# Designing Against a Basic Strand Surface: Substitutions on a Two-Helix Minibinder

The target is a relaxase/mobilization nuclease domain-containing protein from *Streptococcus suis*. The site poses a problem of charge. Its strands carry R44, R46, K62, K65 and K67, its helices add K9 and K70, and W8 and Y69 offer aromatic surface among them. The neighboring loop, Q47 and G48, is polar but uncharged. A binder has to answer the positive charge while still making close contact with the rest.

The binder is a 65-residue minibinder that meets this site with two helices. Each variant below is built on the best design so far, and replaces it only if predicted to be better. Every structure and every effect on binding described here comes from computation, not from an experiment.

Target sequence: NKQGAYSWKSELKEYVEQALTSSVRSSEDFIANLQALGVQVKHRTRQGEPIYLYEFVGQDGKTHKAKDYKLGGTAYERQHLLEKIQEVVRSTS

Starting binder sequence: MSLLEIIAALRSIVKTEGDIVDIQEEQEAPNDDKEQDAIFESIEKTLNAIDKILNQLEREVRAAQ

Predicted complex (target, then binder):
């Protein structure tokens, strides 16, 4: 592991985290926040389950794409993100 | 090797192929070409179909035991 080296996956994870920590109350809010950060979200399928495919231009000037489950295990999977959103909604109702 | 073990081995092969294809899609030159997306989606649908077949086969094997 190279310390301090640029990683486009780390950059994408930061965008996902930023998009999730605003006043998000639905998957649509989350996706809109990502789009505002420059991340396009496409809907794909893995083993019969919906997943997100992200596309963005990184700080390296290159276009990158990655499926949600390739970013950092279950913590970044679509279903886990949706569960976190629902927990916030329940806790603020 | 039991039929259930053979099915599990096939599931592992399908998962490995899916992981390889995911890496290939990430390593593809940057583009938004609809043709490229369709190719990866087609491969994805094929692997999903195999998963469905393995699910059905497993159900039949368990019912026969």
């Amino acid at each position: 592991n190279k310390q301090g080296a640029y990683s486009w996956k780390s950059e994408l994870k930061e965008y996902v985290e930023q998009a999730l920590t605003s006043s998000v109350r639905s998957s649509e809010d989350f996706i809109a926040n990502l789009q505002a950060l420059g991340v396009q979200v496409k809907h794909r399928t893995r083993q019969g389950e919906p997943i997100y495919l992200y596309e963005f231009v990184g700080q390296d000037g290159k276009t990158h794409k990655a499926k949600d489950y390739k970013l950092g295990g279950t913590a970044y999977e679509r279903q886990h993100l949706l569960e976190k959103i629902q927990e916030v909604v329940r806790s603020t109702s | 090797m039991s039929l259930l073990e053979i099915i599990a081995a096939l599931r592992s092969i399908v998962k490995t192929e899916g992981d390889i294809v995911d890496i290939q899609e990430e390593q593809e030159a940057p583009n938004d070409d609809k043709e490229q997306d369709a190719i990866f989606e087609s491969i994805e649908k094929t692997l999903n179909a195999i998963d469905k077949i393995l699910n059905q086969l497993e159900r039949e094997v368990r019912a026969a035991q």

## 1. D51W

What happens when D51, an acid on the binder's helix 2, becomes a large aromatic tryptophan?

Prediction: D51W is computed to be favorable, and it becomes the best design so far. The original D51 makes only marginal contact with the target's Q47, whereas W51 lies firmly against it. The likely reason is size: tryptophan offers far more surface to an uncharged neighbor.

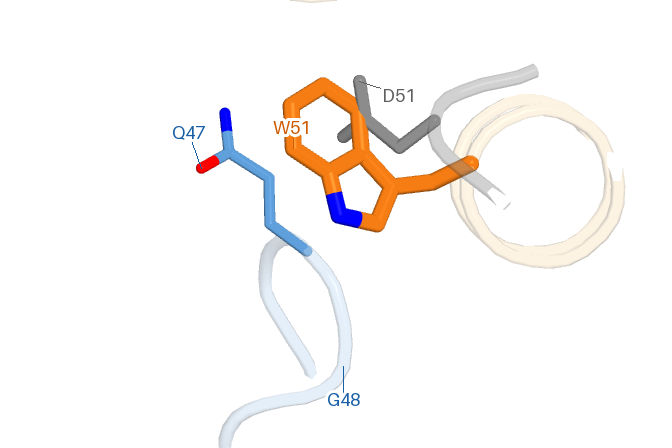
Close-up of D51W with the target's Q47 and G48; the old side chain is gray, the new one orange and the target blue. The close-ups each come from a single predicted structure, whose polar contacts are dashed; the text follows the consensus of the predictions, so the two can differ.

## 2. E44L

E44 is also on binder helix 2. Can leucine, similar in size but uncharged, take its place?

Prediction: predicted affinity decreases sharply, so W51 is carried forward without this substitution. E44 forms salt bridges with the target's R44 and K67, packs against R44 and T45, and hydrogen-bonds to the backbone of T45. The L44 variant has no reliably modelled placement, so its contacts cannot be read. Losing a negative charge beside two basic residues probably matters.

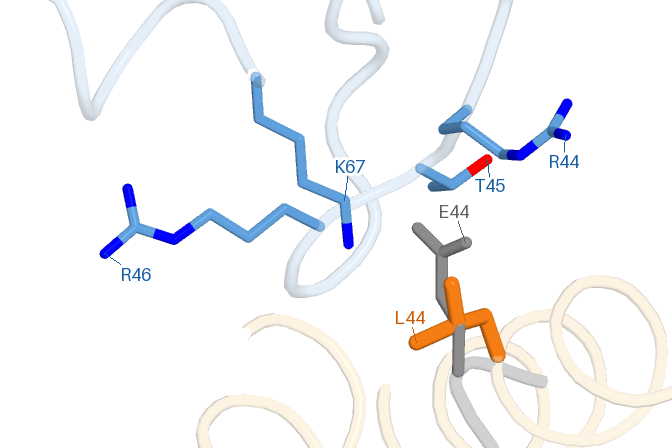
Close-up of E44L with the target's R44, T45, R46 and K67.

## 3. E26I

On helix 1, what if the acidic E26 becomes the greasy, branched isoleucine?

Prediction: E26I is expected to hurt badly, and the best design so far is unchanged. E26 pairs with the target's K9 and rests against W8. With I26 the model gives no trustworthy pose. Isoleucine could still touch an aromatic ring, but it cannot pair with a lysine, which may be the larger loss.

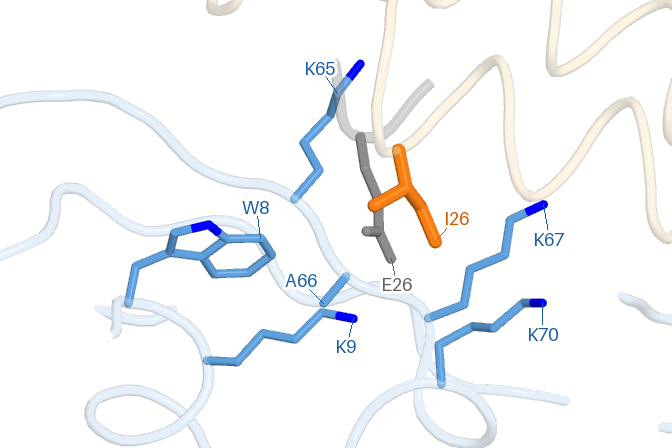
Close-up of E26I with the target's W8, K9, K65, A66, K67 and K70.

## 4. E41D

E41D, on helix 2, keeps the negative charge but shortens the side chain. Does the length matter?

Prediction: the variant underperforms in silico and is set aside. E41 packs against the target's R44; D41 forms a salt bridge with it instead, and the binder's K15 gains contact with Q47. Elsewhere, E25 loses its salt bridge with R44, P30 its contact with T63, and E44 its hydrogen bond to the backbone of T45. The shorter acid seems to gain one ion pair at the expense of its neighbors.

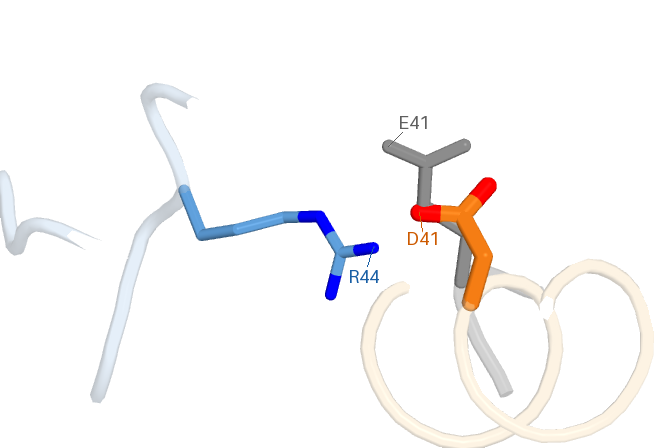
Close-up of E41D with the target's R44.

## 5. W51V

Returning to position 51, would the smaller, non-aromatic valine serve as well as tryptophan?

Prediction: W51V is computed to be unfavorable, so W51 stays. Both side chains pack against the target's Q47, but in the variant the binder's N48 loses its packing on T45 and its hydrogen bond to the T45 backbone. Valine's smaller size may leave this end of helix 2 less well held.

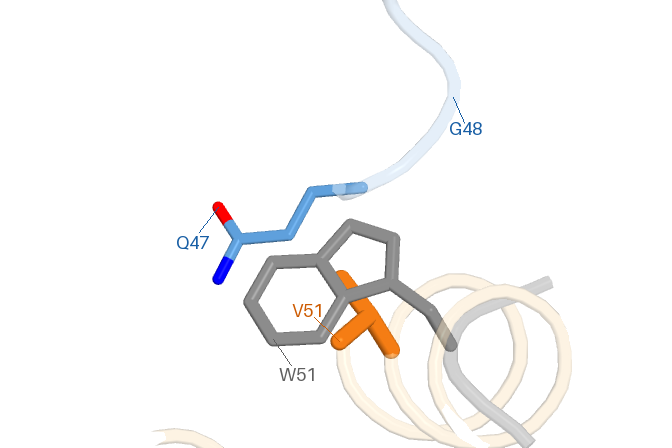
Close-up of W51V with the target's Q47 and G48.

## 6. G18F

G18 on helix 1 has no side chain beyond hydrogen. What does a phenylalanine do there?

Prediction: predicted affinity increases, and F18 joins W51 in the best design so far. G18 has no lasting contact with the target, while F18 packs on R46 and Q47. Nearby, D19 gains a salt bridge with R46, K15 touches Q47 and E25 packs on K65. There are costs too: P30 loses T63, and E44 loses its packing on R44 and its hydrogen bond to the T45 backbone. An aromatic ring can lie well against an arginine, which may explain the gain.

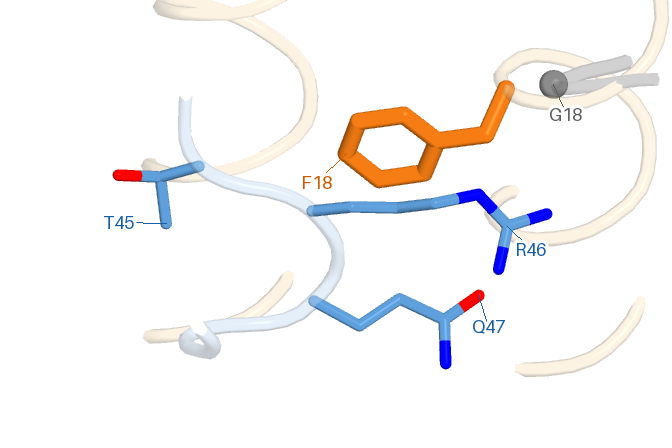
Close-up of G18F with the target's T45, R46 and Q47.

## 7. F18I

Is any bulky hydrophobic residue enough at position 18, or does isoleucine differ from phenylalanine?

Prediction: F18I is expected to hurt, by a large margin, and F18 remains. The contacts of F18 with the target's R46 and Q47 have no dependable counterpart, because the variant's pose is uncertain. The missing aromatic ring is a plausible cause, since isoleucine is hydrophobic too.

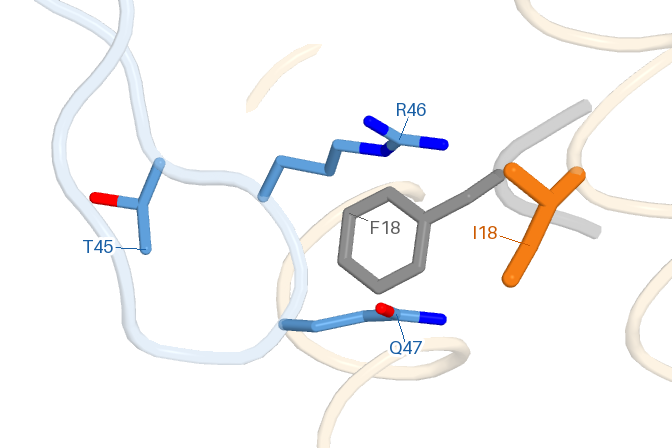
Close-up of F18I with the target's T45, R46 and Q47.

## 8. D22Y

Mid-helix 1, what if the acidic D22 gives way to tyrosine, which is larger, aromatic and neutral?

Prediction: the variant falls far behind in silico, and D22 is kept. D22 forms salt bridges with the target's R46 and K67, and it both hydrogen-bonds to and packs against Y69. No confident arrangement is predicted for Y22. Tyrosine can hydrogen-bond but brings no negative charge for the two basic residues, a likely weakness.

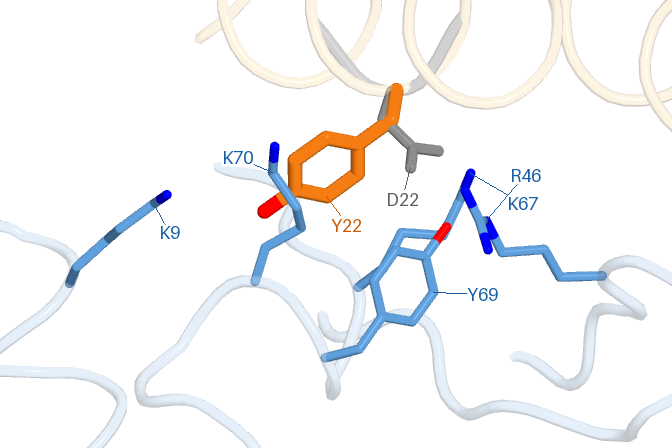
Close-up of D22Y, the variant laid onto the earlier design's pose, with the target's K9, R46, K67, Y69 and K70.

## 9. E25A

How much rests on the side chain of E25, on helix 1, if alanine trims it away?

Prediction: predicted affinity decreases by a wide margin, and E25 stays. E25 has salt bridges with the target's R44, K65 and K67; A25 has no stable contact at all. The binder's E41 exchanges its packing on R44 for a salt bridge, but E44 loses its own salt bridge with R44 and D37 loses one with K42. Removing a charge shared among three basic residues probably accounts for much of the drop.

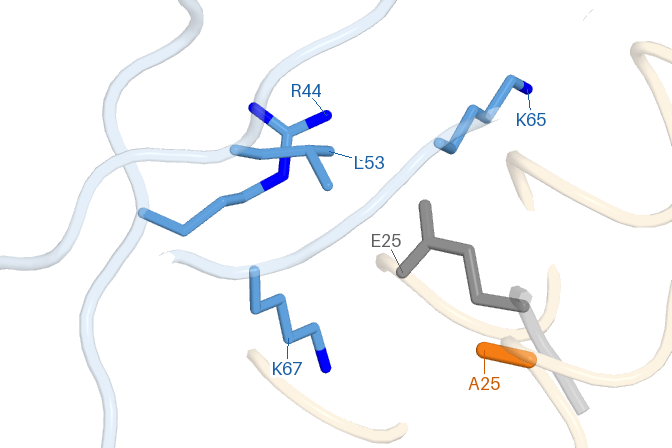
Close-up of E25A with the target's R44, L53, K65 and K67.

## 10. N48E

N48 is on helix 2. Does a longer, charged glutamate work in place of this compact, neutral amide?

Prediction: N48E is computed to be strongly unfavorable, so N48 stays. N48 packs on the target's T45 and hydrogen-bonds to the backbone of T45, Q47 and G48. E48 still packs on T45, adds R46, and hydrogen-bonds to the backbone of R46, Q47 and G48. The contact list therefore does not explain so large a loss; the greater length may simply fit poorly.

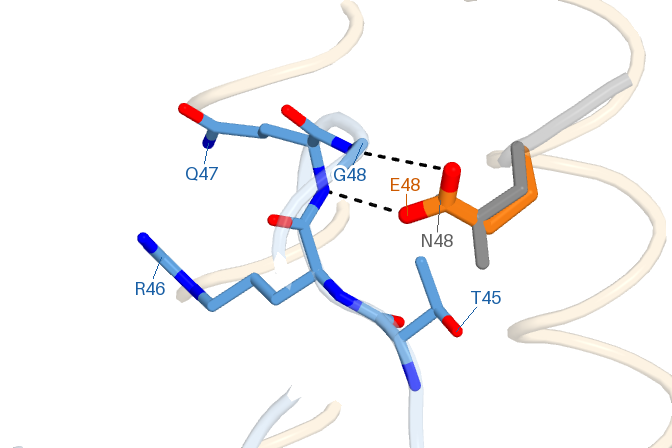
Close-up of N48E with the target's T45, R46, Q47 and G48.

## 11. N48A

What if the same asparagine is cut back to alanine, with no polar group?

Prediction: the variant underperforms in silico, again by a large margin, and the best design so far stands. The backbone hydrogen bonds of N48 to the target's T45, Q47 and G48 are beyond alanine's side chain, which is a reasonable explanation. The pose of the variant is too uncertain to show more.

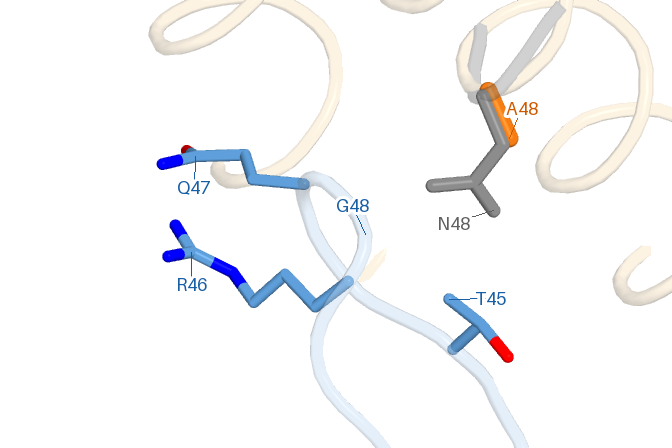
Close-up of N48A, the variant laid onto the earlier design's pose, with the target's T45, R46, Q47 and G48.

## 12. K15D

K15 is on helix 1. What follows from reversing its charge with a shorter aspartate?

Prediction: this substitution is expected to help, and D15 joins F18 and W51 in the best design so far. K15 packs on the target's Q47; D15 hydrogen-bonds to Q47 and forms a salt bridge with R46. N48 gives up its hydrogen bond to the G48 backbone. Trading a positive charge for a negative one near an arginine is the probable source of the gain.

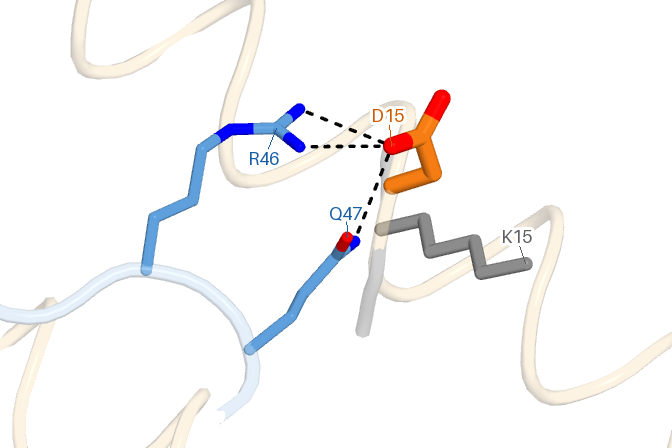
Close-up of K15D with the target's R46 and Q47.

## 13. N48M

Can methionine, long, flexible and hydrophobic, replace N48?

Prediction: predicted affinity decreases greatly, and N48 remains. In the current best, N48 packs on the target's T45 and hydrogen-bonds to the backbone of T45 and Q47. M48 yields no well-defined pose. Methionine adds bulk but lacks the amide's hydrogen-bonding ability, which may be what is missed.

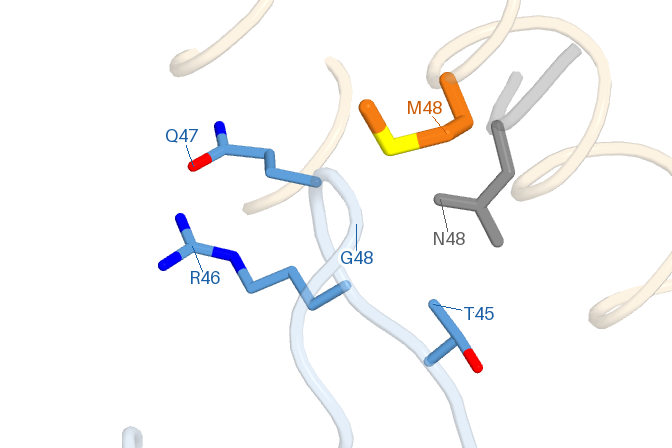
Close-up of N48M with the target's T45, R46, Q47 and G48.

## 14. E25S

At position 25, is a small polar serine an adequate stand-in for glutamate?

Prediction: E25S is computed to be unfavorable, and E25 is retained. E25 bridges to the target's R44 and K67 and packs on K65, while S25 keeps no steady contact. D37 also loses its salt bridge with K42. Serine is polar but neutral, so the missing charge is again the likely problem.

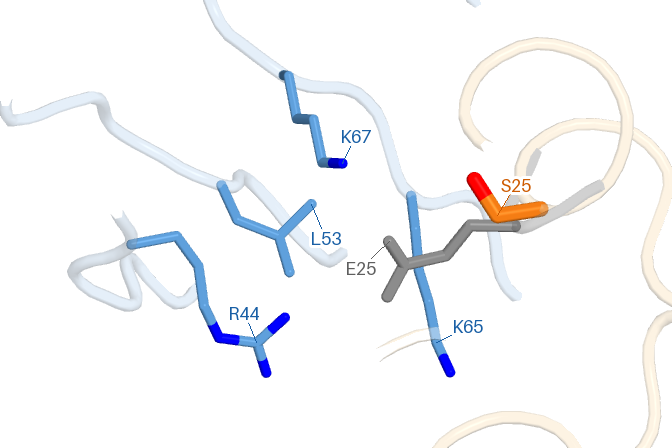
Close-up of E25S with the target's R44, L53, K65 and K67.

## 15. E26R

What if E26 is replaced by arginine, reversing its charge?

Prediction: the variant is expected to hurt severely, and E26 is kept. E26 packs on the target's W8 and forms salt bridges with K9 and K70. R26 retains only W8, and the binder's E25 loses its salt bridge with K67. A positive side chain facing two lysines probably meets repulsion where there was attraction.

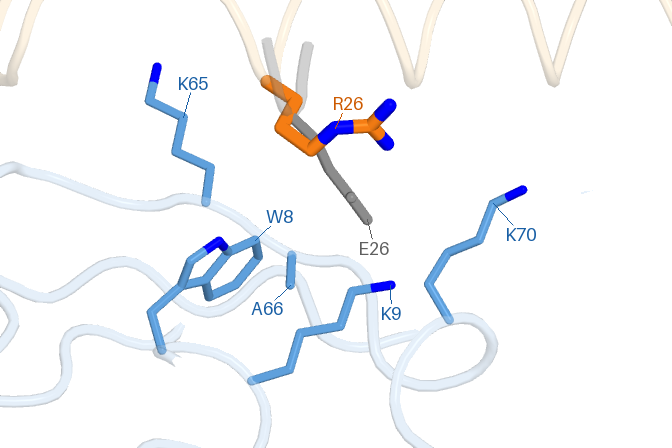
Close-up of E26R with the target's W8, K9, K65, A66 and K70.

## 16. F18N

Could a small polar asparagine do the work of F18?

Prediction: F18N underperforms in silico, so F18 stays. F18 packs on the target's R46 and Q47, but N18 only grazes Q47, and D19 loses its salt bridge with R46. E44 regains packing on R44 and a hydrogen bond to the T45 backbone, evidently without making up the difference. Lost aromatic surface is the simplest reading.

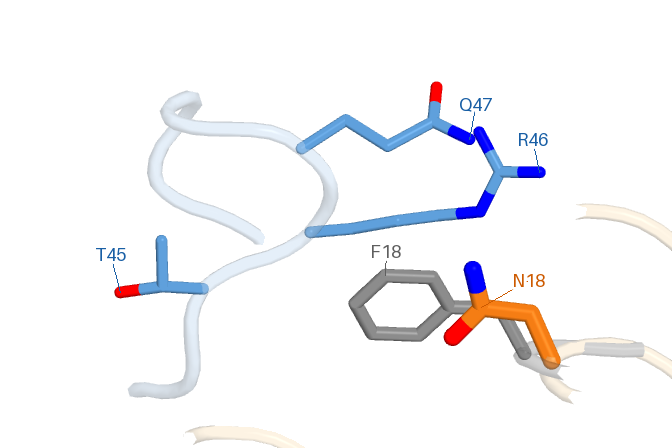
Close-up of F18N with the target's T45, R46 and Q47.

## 17. W51N

At position 51, what does a polar, much smaller asparagine do in place of tryptophan?

Prediction: predicted affinity decreases substantially, and W51 is kept. Solid packing on the target's Q47 shrinks to a slight touch. On helix 1, F18 loses its contact with Q47 and D19 its salt bridge with R46. The loss of tryptophan's large surface seems the likeliest cause.

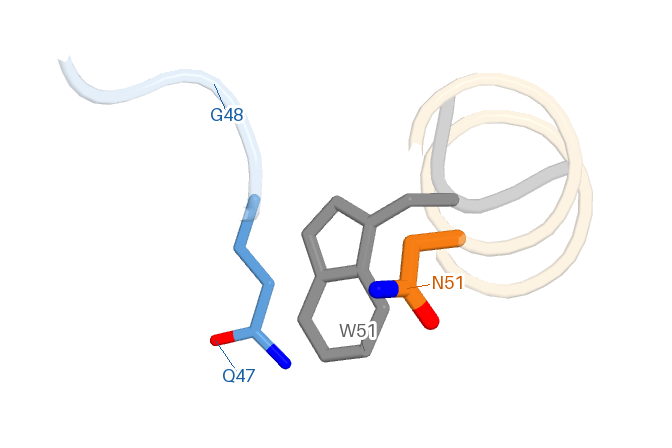
Close-up of W51N with the target's Q47 and G48.

## 18. F18S

Does serine, smaller still than asparagine, change the picture at position 18?

Prediction: F18S is computed to be unfavorable, and F18 is retained. S18 makes only faint contact with the target's R46 and Y69 where F18 packs on R46 and Q47. D19 loses its salt bridge with R46, while E44 gains packing on R44 and a hydrogen bond to the T45 backbone. Serine is probably too small to replace the ring.

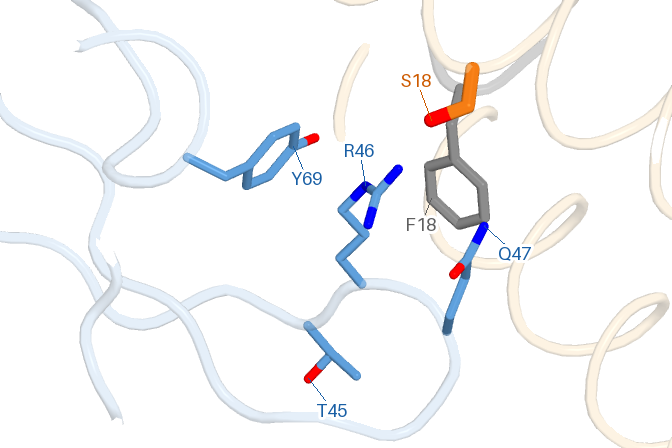
Close-up of F18S with the target's T45, R46, Q47 and Y69.

## 19. I43T

I43, on helix 2, becomes threonine, which is similar in shape but more polar. Does this matter to binding?

Prediction: I43T outperforms the best design so far in silico and takes its place. Neither I43 nor T43 has a steady contact with the target. Elsewhere, A29 gains packing on H64 and D37 loses its salt bridge with K42. These small shifts do not clearly explain the improvement.

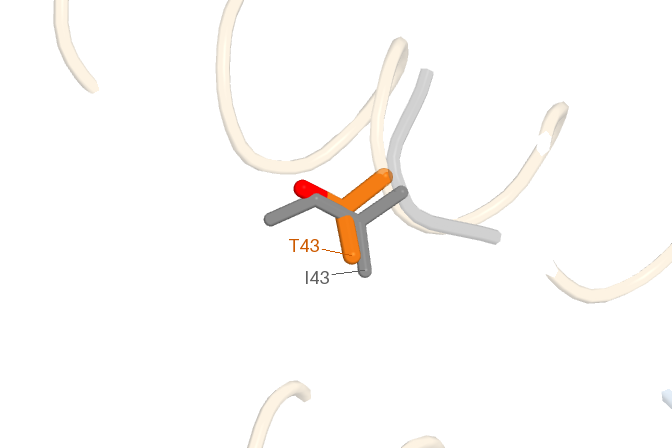
Close-up of I43T, with no target residue close enough to be drawn.

## The final design

The overall best is the starting design with K15D/G18F/I43T/D51W. Its predicted improvement over the start is large, and its modelled interface is confident.

Final binder sequence: MSLLEIIAALRSIVDTEFDIVDIQEEQEAPNDDKEQDAIFESTEKTLNAIWKILNQLEREVRAAQ

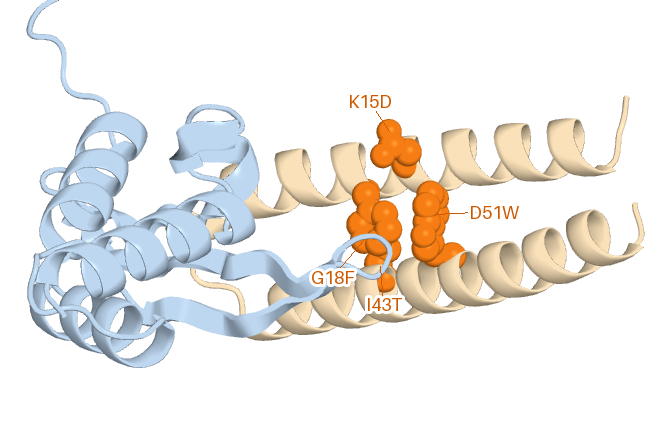
The whole final complex, with the target pale blue, the binder pale orange, and the side chains that differ from the start shown as orange spheres.

## What this target wants from a binder

The predictions favor a binder with acids spread across the target's basic surface. On helix 1, E25 faces R44 and K67, and E26 faces K9 and K70; every substitution tried at either position is predicted to hurt. D22 and E44 also look important, though each rests on a single variant. At position 41, glutamate is preferred to aspartate, so length can count as well as charge. D15 extends the pattern to R46. Avoid neutral replacements at 22, 25, 26 and 44, and a positive one at 26.

Around R46 and Q47, the predictions favor large aromatics: phenylalanine at 18 and tryptophan at 51. Isoleucine, asparagine and serine all fall short at 18, as do valine and asparagine at 51, so neither hydrophobicity nor polarity alone is enough.

Position 48 favors asparagine, which hydrogen-bonds to the target's backbone at T45 and Q47. Alanine, methionine and glutamate are all predicted to be much worse, and glutamate's case warns that keeping hydrogen bonds does not guarantee a good result. Threonine at 43 is favored without a clear contact-based reason, so it is best treated as an observation about this design rather than a rule.